# Fitting a minibinder to a nuclease domain

The surface this binder covers is a stretch of β-strands bordered by helices and loops, where tyrosines and aliphatic side chains mingle with lysines and arginines. It belongs to the target, a Phage-Barnase-EndoU-ColicinE5/D-RelE like nuclease 2 domain-containing protein.

Target sequence: MAINYIKKYKDFLELNHLNESQRKVSLKAIFDRDIADNMYFTFQTKIIRPLKKEDVIDVDSLFKHLTYKTEDTRDKKGKIIKSRDFFDFERSKRLHWILPHIKEKITDDVKIFSCENRIRGKDIIRTYIYNVTEKYIIILEPQRSKLDYYFITAYYLEKKYGGPNMIKNKFKNKLEEVY

Starting binder, 63 residues in four helices: MFDEYEKELAKSLSPEQQEIMLEFKEKMEKNGIDQDTIDEALSFYAQFKDVHLFFQLFGGYVN

Computed backbone of the complex, before any changes:
């Protein structure tokens, strides 16, 4: 939709009046402009890449991750089953927020920090771009090459899921450098 | 079992989802993941309730 294409941070995309096909067209145009077709989708000059699916970078899975969610349950045998995909309004209406945060164009209170986690004797680093004002977070994983990031996720931190408190604890334990 | 923070997360989950969250917690503990990182992963699961997405983002913690 033309009106969504010109929306700026801090406005939300207008999606409620659109059917699913119209939402996909509108969101895909923004995703292509900002992420998939953007050679400058970089953070501090480092390329940001989608996570791999079966050792192949999967741009389409990133689009689905940013716009839909799937609720899973277990059957009586304990096997995980998909219930169905649901449109994620909160992530979708903020899709155009990712690029300005990555390019550090936001004047709000944004904290950029890295934390280290130890897993089976390995250190894993995550880099957080946390907009405190809007409770919006982008999580990246710096690669060992120090030349790129994997894009982990971006979402609004809902209070009922403990998100703001968890991020506050992560910030308290941040590394001295941003990786 | 769930600590007090995790009990609050569980209030938004069905019994089946709570069992899934507990399984993720136990596997992360077995793998030596620190509690702050466990809470990050469980908070994400509680919000999105998506096992496949969880494995895509946090699968390295539970394998």
């Amino acid at each position: 939709m033309a009106i969504n294409y010109i929306k700026k941070y801090k406005d939300f995309l207008e999606l409620n009046h659109l059917n699913e096909s119209q939402r996909k067209v509108s969101l895909k145009a923004i995703f292509d402009r900002d992420i998939a077709d953007n050679m400058y989708f970089t953070f501090q000059t480092k390329i940001i890449r989608p996570l791999k699916k079966e050792d192949v970078i999967d741009v389409d899975s990133l689009f689905k991750h940013l716009t839909y969610k799937t609720e899973d349950t277990r059957d009586k045998k304990g096997k995980i089953i998909k219930s169905r995909d649901f449109f994620d309004f909160e992530r979708s209406k903020r899709l155009h927020w990712i690029l300005p945060h990555i390019k550090e164009k936001i004047t709000d209170d944004v904290k950029i920090f890295s934390c280290e986690n130890r897993i089976r004797g390995k250190d894993i680093i995550r880099t957080y771009i946390y907009n405190v004002t809007e409770k919006y977070i982008i999580i990246l994983e710096p690669q060992r090459s120090k030349l790129d990031y994997y894009f982990i996720t971006a979402y609004y931190l809902e209070k009922k899921y403990g998100g703001p408190n968890m991020i506050k604890n992560k910030f308290k334990n941040k590394l001295e450098e941003v990786y | 079992m769930f600590d007090e923070y995790e009990k609050e997360l569980a209030k938004s989950l069905s019994p089946e989802q709570q069992e899934i969250m507990l399984e993720f917690k136990e596997k992360m503990e077995k793998n030596g993941i620190d509690q702050d990182t466990i809470d990050e992963a469980l908070s994400f699961y509680a919000q999105f309730k998506d096992v496949h997405l969880f494995f895509q983002l946090f699968g390295g913690y539970v394998n």

All structures and effects on binding described here come from computer prediction, not from experiments. Mutations are always in the binder, and each round modifies, and is compared with, the best design so far.

## The third helix and its neighbors

Round 1. Binder Phe44 rests against target Tyr155, while Asp34 grazes target Asn117. What happens with p.Asp34Glu and p.Phe44Leu?

Prediction: The score hardly moves, and the starting design stays. Leu44 still meets Tyr155, and Glu34 finds no stable partner. A smaller hydrophobic group seems able to stand in for the ring.

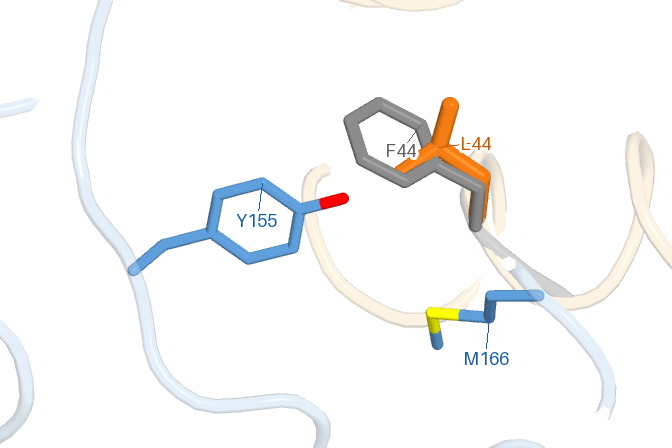
The p.Phe44Leu site near target Tyr155 and Met166, with the old binder overlaid on the new pose, the old side chain gray, the new one orange and target residues blue. Only one of the repeated predictions is pictured each time, with dashes for its possible hydrogen bonds; the text goes by what most predictions agree on, which may be fewer bonds.

Round 2. What if p.Phe44Tyr alone adds a hydroxyl to the ring lying against target Tyr155?

Prediction: Predicted affinity rises sharply, and Tyr44 is carried forward. It keeps the Tyr155 contact, leans on target Thr153, and hydrogen-bonds to target His65, Arg91 and Thr153. The hydroxyl probably satisfies a polar cluster that neither phenylalanine nor leucine can hydrogen-bond to.

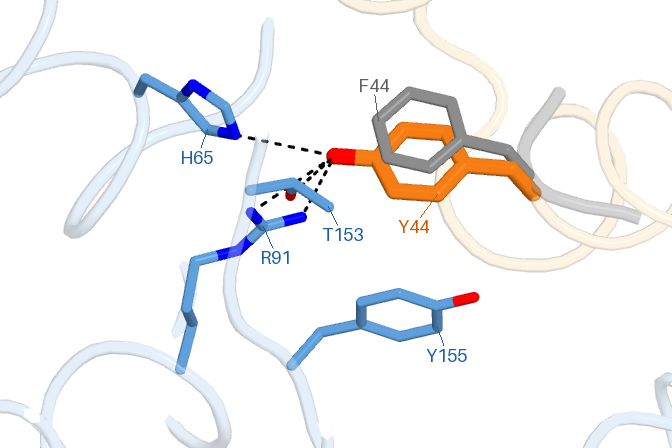
The p.Phe44Tyr site with target His65, Arg91, Thr153 and Tyr155.

Round 3. Binder Glu16 lies against target Arg74, and Val51 brushes target Asp72 and Arg74. How do p.Glu16Ala and p.Val51Glu fare?

Prediction: The pair is expected to hurt and is dropped. Glu51 forms a salt bridge with Arg74 but also approaches the negative Asp72, while Ala16 scarcely reaches Arg74. Repulsion may outweigh the new bridge, though either mutation could be responsible.

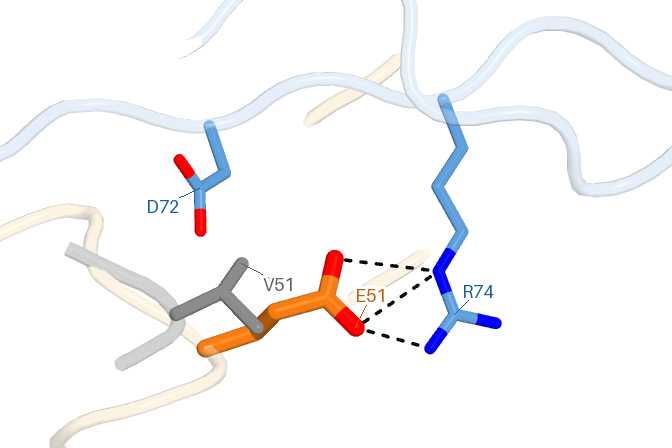
The p.Val51Glu site with target Asp72 and Arg74.

## Around the rim

Round 4. Binder Tyr5 sits on target Gly162, and Asp34 only skims target Asn117. What do p.Tyr5Phe and p.Asp34Ser do?

Prediction: This design is superior by the score, and both mutations are kept. Phe5 covers target Gly162 and Met166, while Ser34 hydrogen-bonds to Asn117 through both backbone and side chain. A nonpolar ring suits methionine and a short hydroxyl suits an amide, so either could contribute.

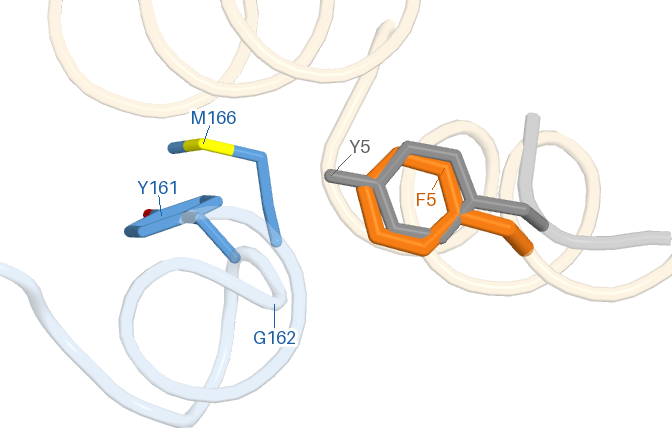
The p.Tyr5Phe site with target Tyr161, Gly162 and Met166.

Round 5. Binder Leu53 leans on target His65, and Gly60 is just within reach of target Ile119 and Ile124. What follows from p.Leu53Lys and p.Gly60Met?

Prediction: Expected affinity is about level, so neither is adopted. Lys53 hydrogen-bonds to the backbone of target His65 and Tyr68, and Met60 reaches target Arg126. These gains may be offset by lysine's positive charge near target Arg91, and by binder Tyr44 losing its hold on target Thr153.

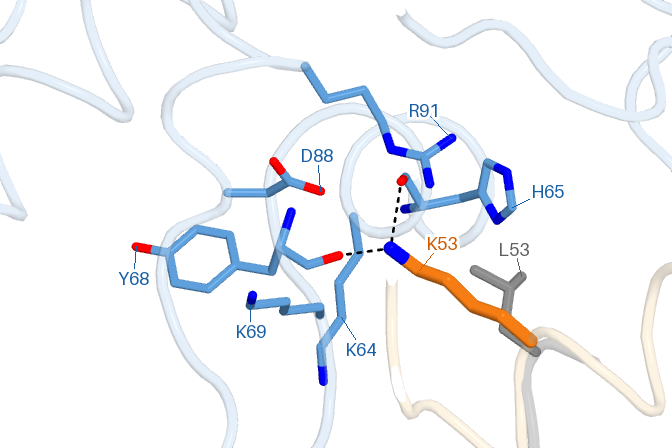
The p.Leu53Lys site with target His65, Tyr68, Arg91 and their neighbors.

Round 6. Binder Glu16 now only grazes target Arg74, while Thr37 hydrogen-bonds to target Asn117 and Lys170. Do p.Glu16Phe and p.Thr37Ser make a difference?

Prediction: The score is much the same, and both are set aside. Phe16 settles against target Arg74 and Gly78 with no net benefit. Ser37 keeps both hydrogen bonds, suggesting that the hydroxyl matters more than threonine's methyl group.

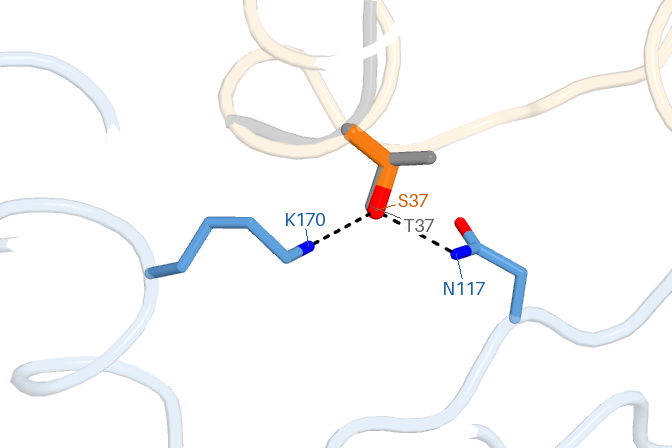
The p.Thr37Ser site with target Asn117 and Lys170.

Round 7. Binder Phe5 covers target Gly162 and Met166, and Ser12 brushes target Lys160 and Tyr161. How does the design respond to p.Phe5Gln and p.Ser12Gly?

Prediction: Predicted affinity falls, and the pair is rejected. Neither new residue holds a stable contact. Glutamine probably cannot replace the flat ring, and glycine may also loosen the first helix.

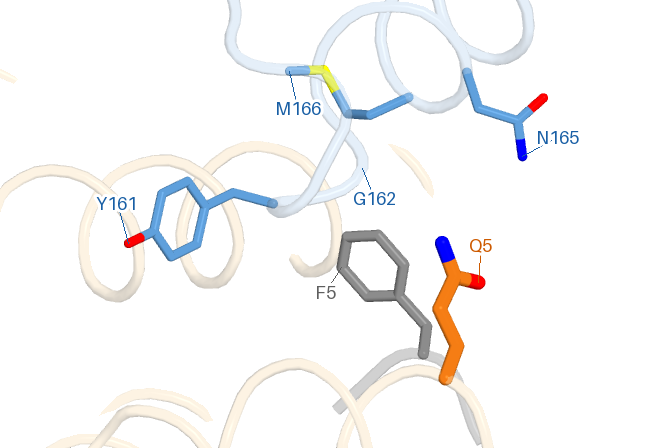
The p.Phe5Gln site with target Tyr161, Gly162, Asn165 and Met166.

## The central face and its flanks

Round 8. Binder Phe48 lies against target Arg91 and Tyr155, while Asp39 has only a glancing contact with target Met166. What comes of p.Asp39Gly and p.Phe48Leu?

Prediction: The variant is far inferior by the score and is discarded. The binder shifts, with Leu48 touching target Tyr155 and Leu157 but no longer Arg91, and Gly39 grazing target Tyr161. Aromatic rings pair well with arginine, so losing this one may matter, as may putting a flexible glycine in the third helix.

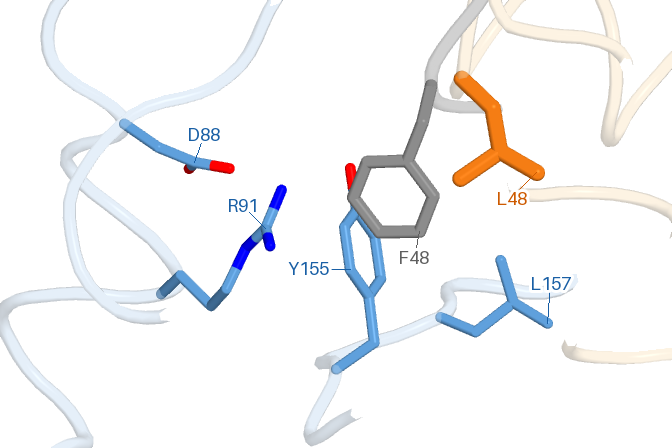
The p.Phe48Leu site with target Asp88, Arg91, Tyr155 and Leu157.

Round 9. Binder Asn31 touches target Ile119 and hydrogen-bonds to target Arg120, and binder Tyr61 rests on target Ile124. What if p.Asn31Leu and p.Tyr61Phe remove their polar groups?

Prediction: The change is expected to hurt and is not kept. Leu31 lies against Arg120 without a hydrogen bond, Phe61 has no lasting contact, and binder Ser34 loses its backbone bond to target Asn117. This edge appears to favor some polarity.

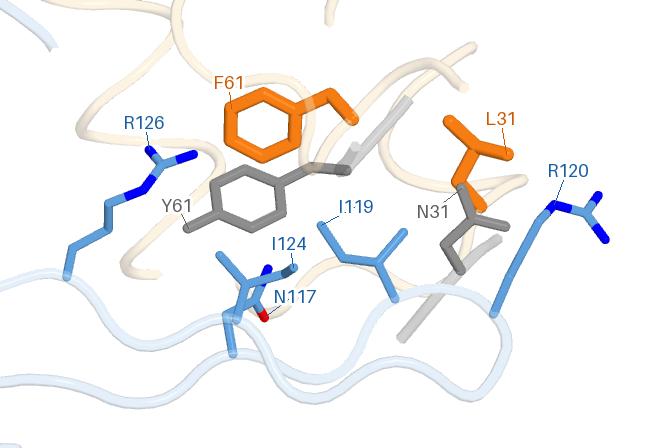
The p.Tyr61Phe and p.Asn31Leu sites with target Asn117, Ile119, Arg120, Ile124 and Arg126.

Round 10. Binder Asn31 again starts out bonded to target Arg120, and His52 lightly touches target Asp72. What does p.Asn31Leu do alongside p.His52Asn?

Prediction: Modelled affinity drops steeply, so both are rejected. Leu31 only skims target Arg120 and Gly121, and Asn52 only skims target Asp72 and Lys82. The same Asn117 contacts disappear as in round 9, which casts suspicion on Leu31, but the contacts do not explain the larger drop.

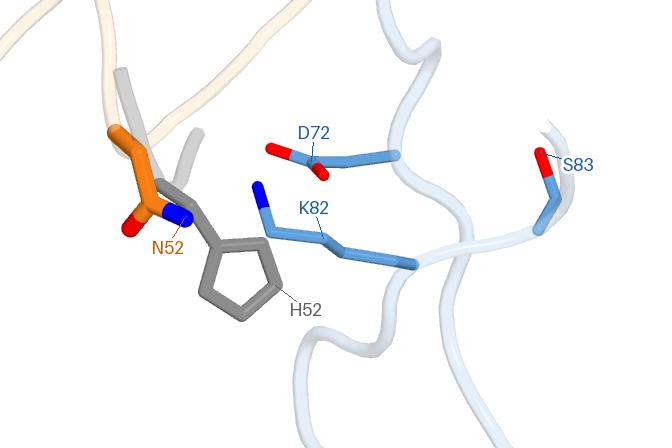
The p.His52Asn site with target Asp72, Lys82 and Ser83.

Round 11. Binder Phe5 contacts target Gly162 and Met166, and the backbone of Asn63 hydrogen-bonds to target Arg120. What about p.Phe5Thr with p.Asn63Trp?

Prediction: This pair is inferior by the score and is left behind. Trp63 preserves the backbone bond, which needs no particular side chain. Thr5, like Gln5 earlier, has no steady partner, again suggesting that a ring is useful here.

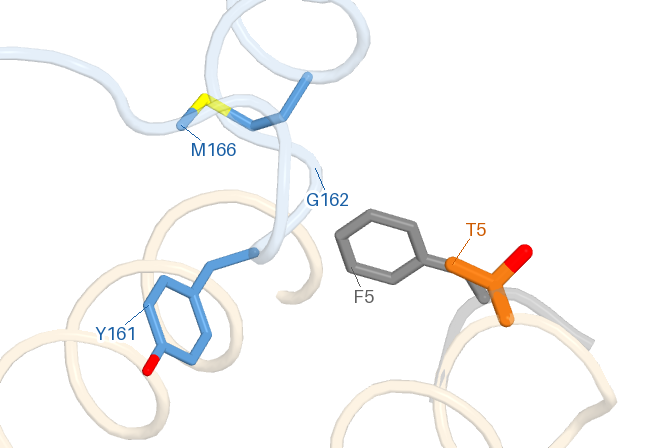
The p.Phe5Thr site with target Tyr161, Gly162 and Met166.

Round 12. Binder Gln47 hydrogen-bonds to the backbone of target Tyr156 and lies against target Glu158 and Tyr161. Next to it, Phe48 meets target Arg91 and Tyr155. How do p.Gln47Glu and p.Phe48Met perform?

Prediction: Predicted affinity falls a long way, and neither is retained. The binder cannot be placed reliably, so new contacts are unknown. Plausibly, glutamate lacks the amide's hydrogen-bond donor and repels Glu158, while methionine, like leucine, is a poor substitute for the ring.

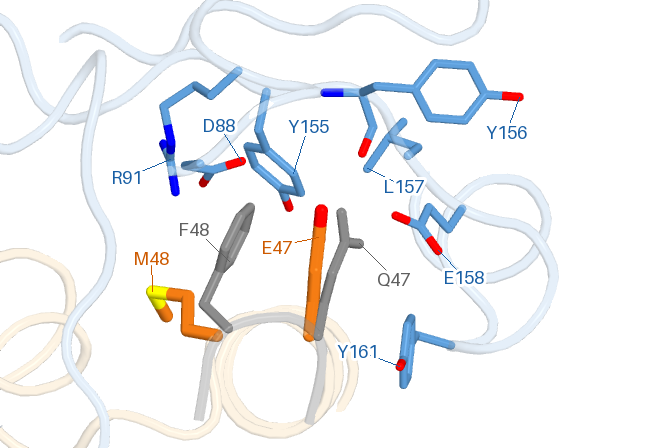
The p.Gln47Glu and p.Phe48Met variant overlaid on the earlier design's pose, near target Arg91, Tyr155, Tyr156, Glu158 and Tyr161.

Round 13. Binder Asp36 and Glu40 both form salt bridges with target Lys170, and they hydrogen-bond to target Asn173 and Tyr128, respectively. What happens when p.Asp36Asn and p.Glu40Asn neutralize them?

Prediction: The pair is expected to hurt badly and is dropped. No dependable pose emerges. Neutral amides cannot form salt bridges, and asparagine is shorter than glutamate, so lost charge and reach are the likely causes.

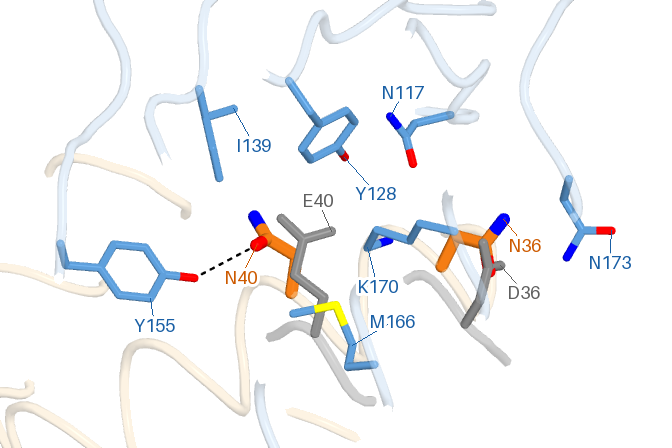
The p.Glu40Asn and p.Asp36Asn sites with target Tyr128, Met166, Lys170, Asn173 and their neighbors.

## The second and fourth helices

Round 14. Binder Glu16 makes only slight contact with target Arg74. Does p.Glu16Gln alone change things?

Prediction: Computed affinity is essentially unchanged, and Glu16 stays. Gln16 lies along Arg74 and hydrogen-bonds to its backbone. As with Phe16, extra contact at this edge seems to count for little.

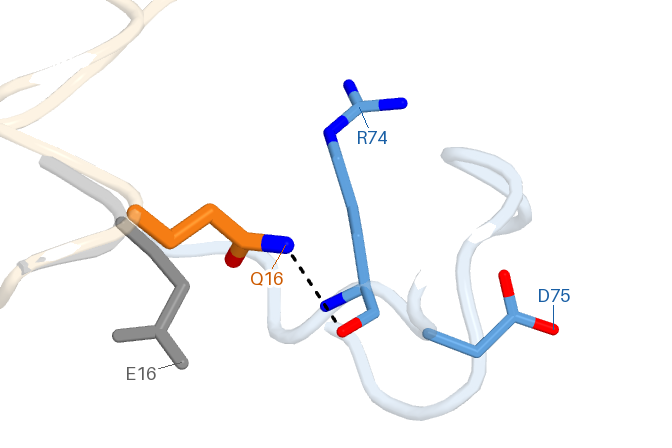
The p.Glu16Gln site with target Arg74 and Asp75.

Round 15. Binder Gln56 touches target Leu51. Binder Leu57 sits against target His65, Ile152 and Thr153, with its backbone bonded to target Arg126. What results from p.Gln56Lys and p.Leu57Ala?

Prediction: Predicted affinity rises, and both mutations are carried forward. Lys56 hydrogen-bonds to target Ser61, while Ala57 keeps the Arg126 bond and the Thr153 contact. Binder Asp50 and Leu53 also pick up target Lys69, and His52 picks up target Thr70. The new bond may help, or the smaller alanine may let the helix settle more comfortably.

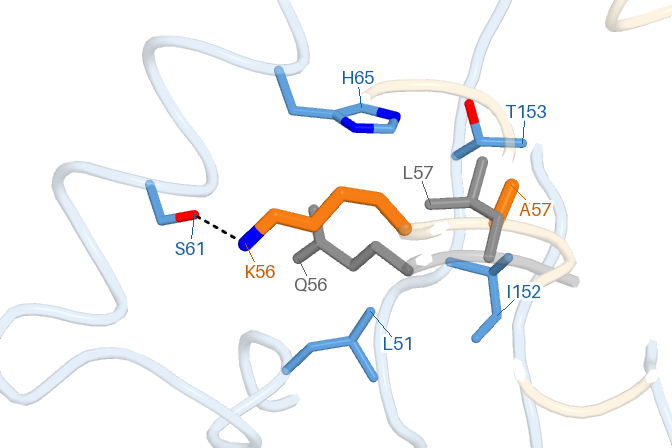
The p.Leu57Ala and p.Gln56Lys sites with target Leu51, Ser61, His65, Ile152 and Thr153.

Round 16. Binder Gln47 bonds to the backbone of target Tyr156 and Glu158, and binder Tyr61 lies across target Ile119, Ile124 and Arg126. What is the effect of p.Gln47Ile and p.Tyr61Phe?

Prediction: The variant is greatly inferior by the score and is not adopted. Its placement is too uncertain to show contacts. Isoleucine, like glutamate, cannot donate a side-chain hydrogen bond, which may explain the loss, although Phe61 also featured in an earlier decline.

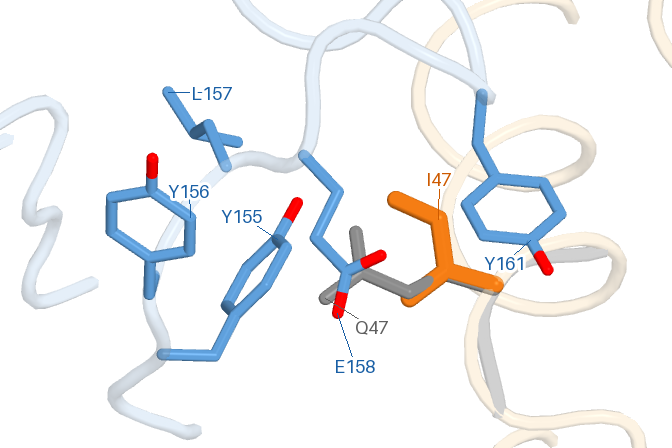
The p.Gln47Ile variant overlaid on the earlier design's pose, near target Tyr155, Tyr156, Leu157, Glu158 and Tyr161.

## The whole interface

The best design overall comes from round 15 and carries p.Tyr5Phe, p.Asp34Ser, p.Phe44Tyr, p.Gln56Lys and p.Leu57Ala. It is far superior to the start by the score, and its interface is predicted with confidence.

Final binder: MFDEFEKELAKSLSPEQQEIMLEFKEKMEKNGISQDTIDEALSYYAQFKDVHLFFKAFGGYVN

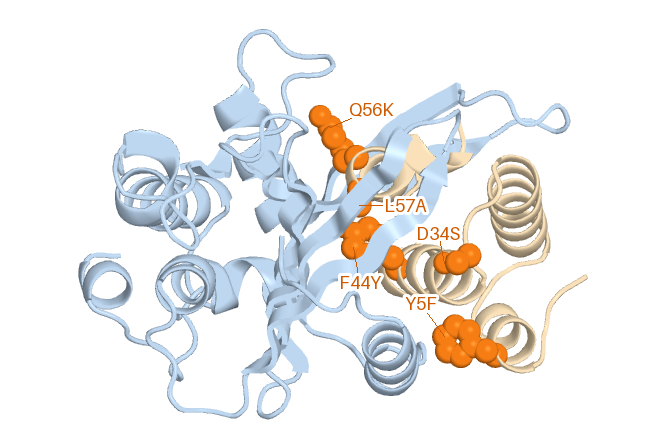
The whole final complex, with the target pale blue, the binder pale orange and side chains that differ from the start as orange spheres.

The predictions favor a binder anchored by its third helix. The clearest preference is for tyrosine at 44, with its ring on target Tyr155 and its hydroxyl among target His65, Arg91 and Thr153. Paired mutations give less certain support to acids at 36 and 40 for target Lys170, glutamine at 47 for the target backbone, and phenylalanine at 48 for target Arg91.

Around that center, the predictions favor a ring at binder position 5 over target Gly162, small hydroxyl side chains at 34 and 37 for target Asn117, and lysine at 56 together with alanine at 57. Position 16 accepts glutamine or phenylalanine as well as glutamate. They argue against removing the polar groups of binder Asn31 and Tyr61, putting glycine into the first or third helix, and placing an acid next to target Asp72 or Glu158.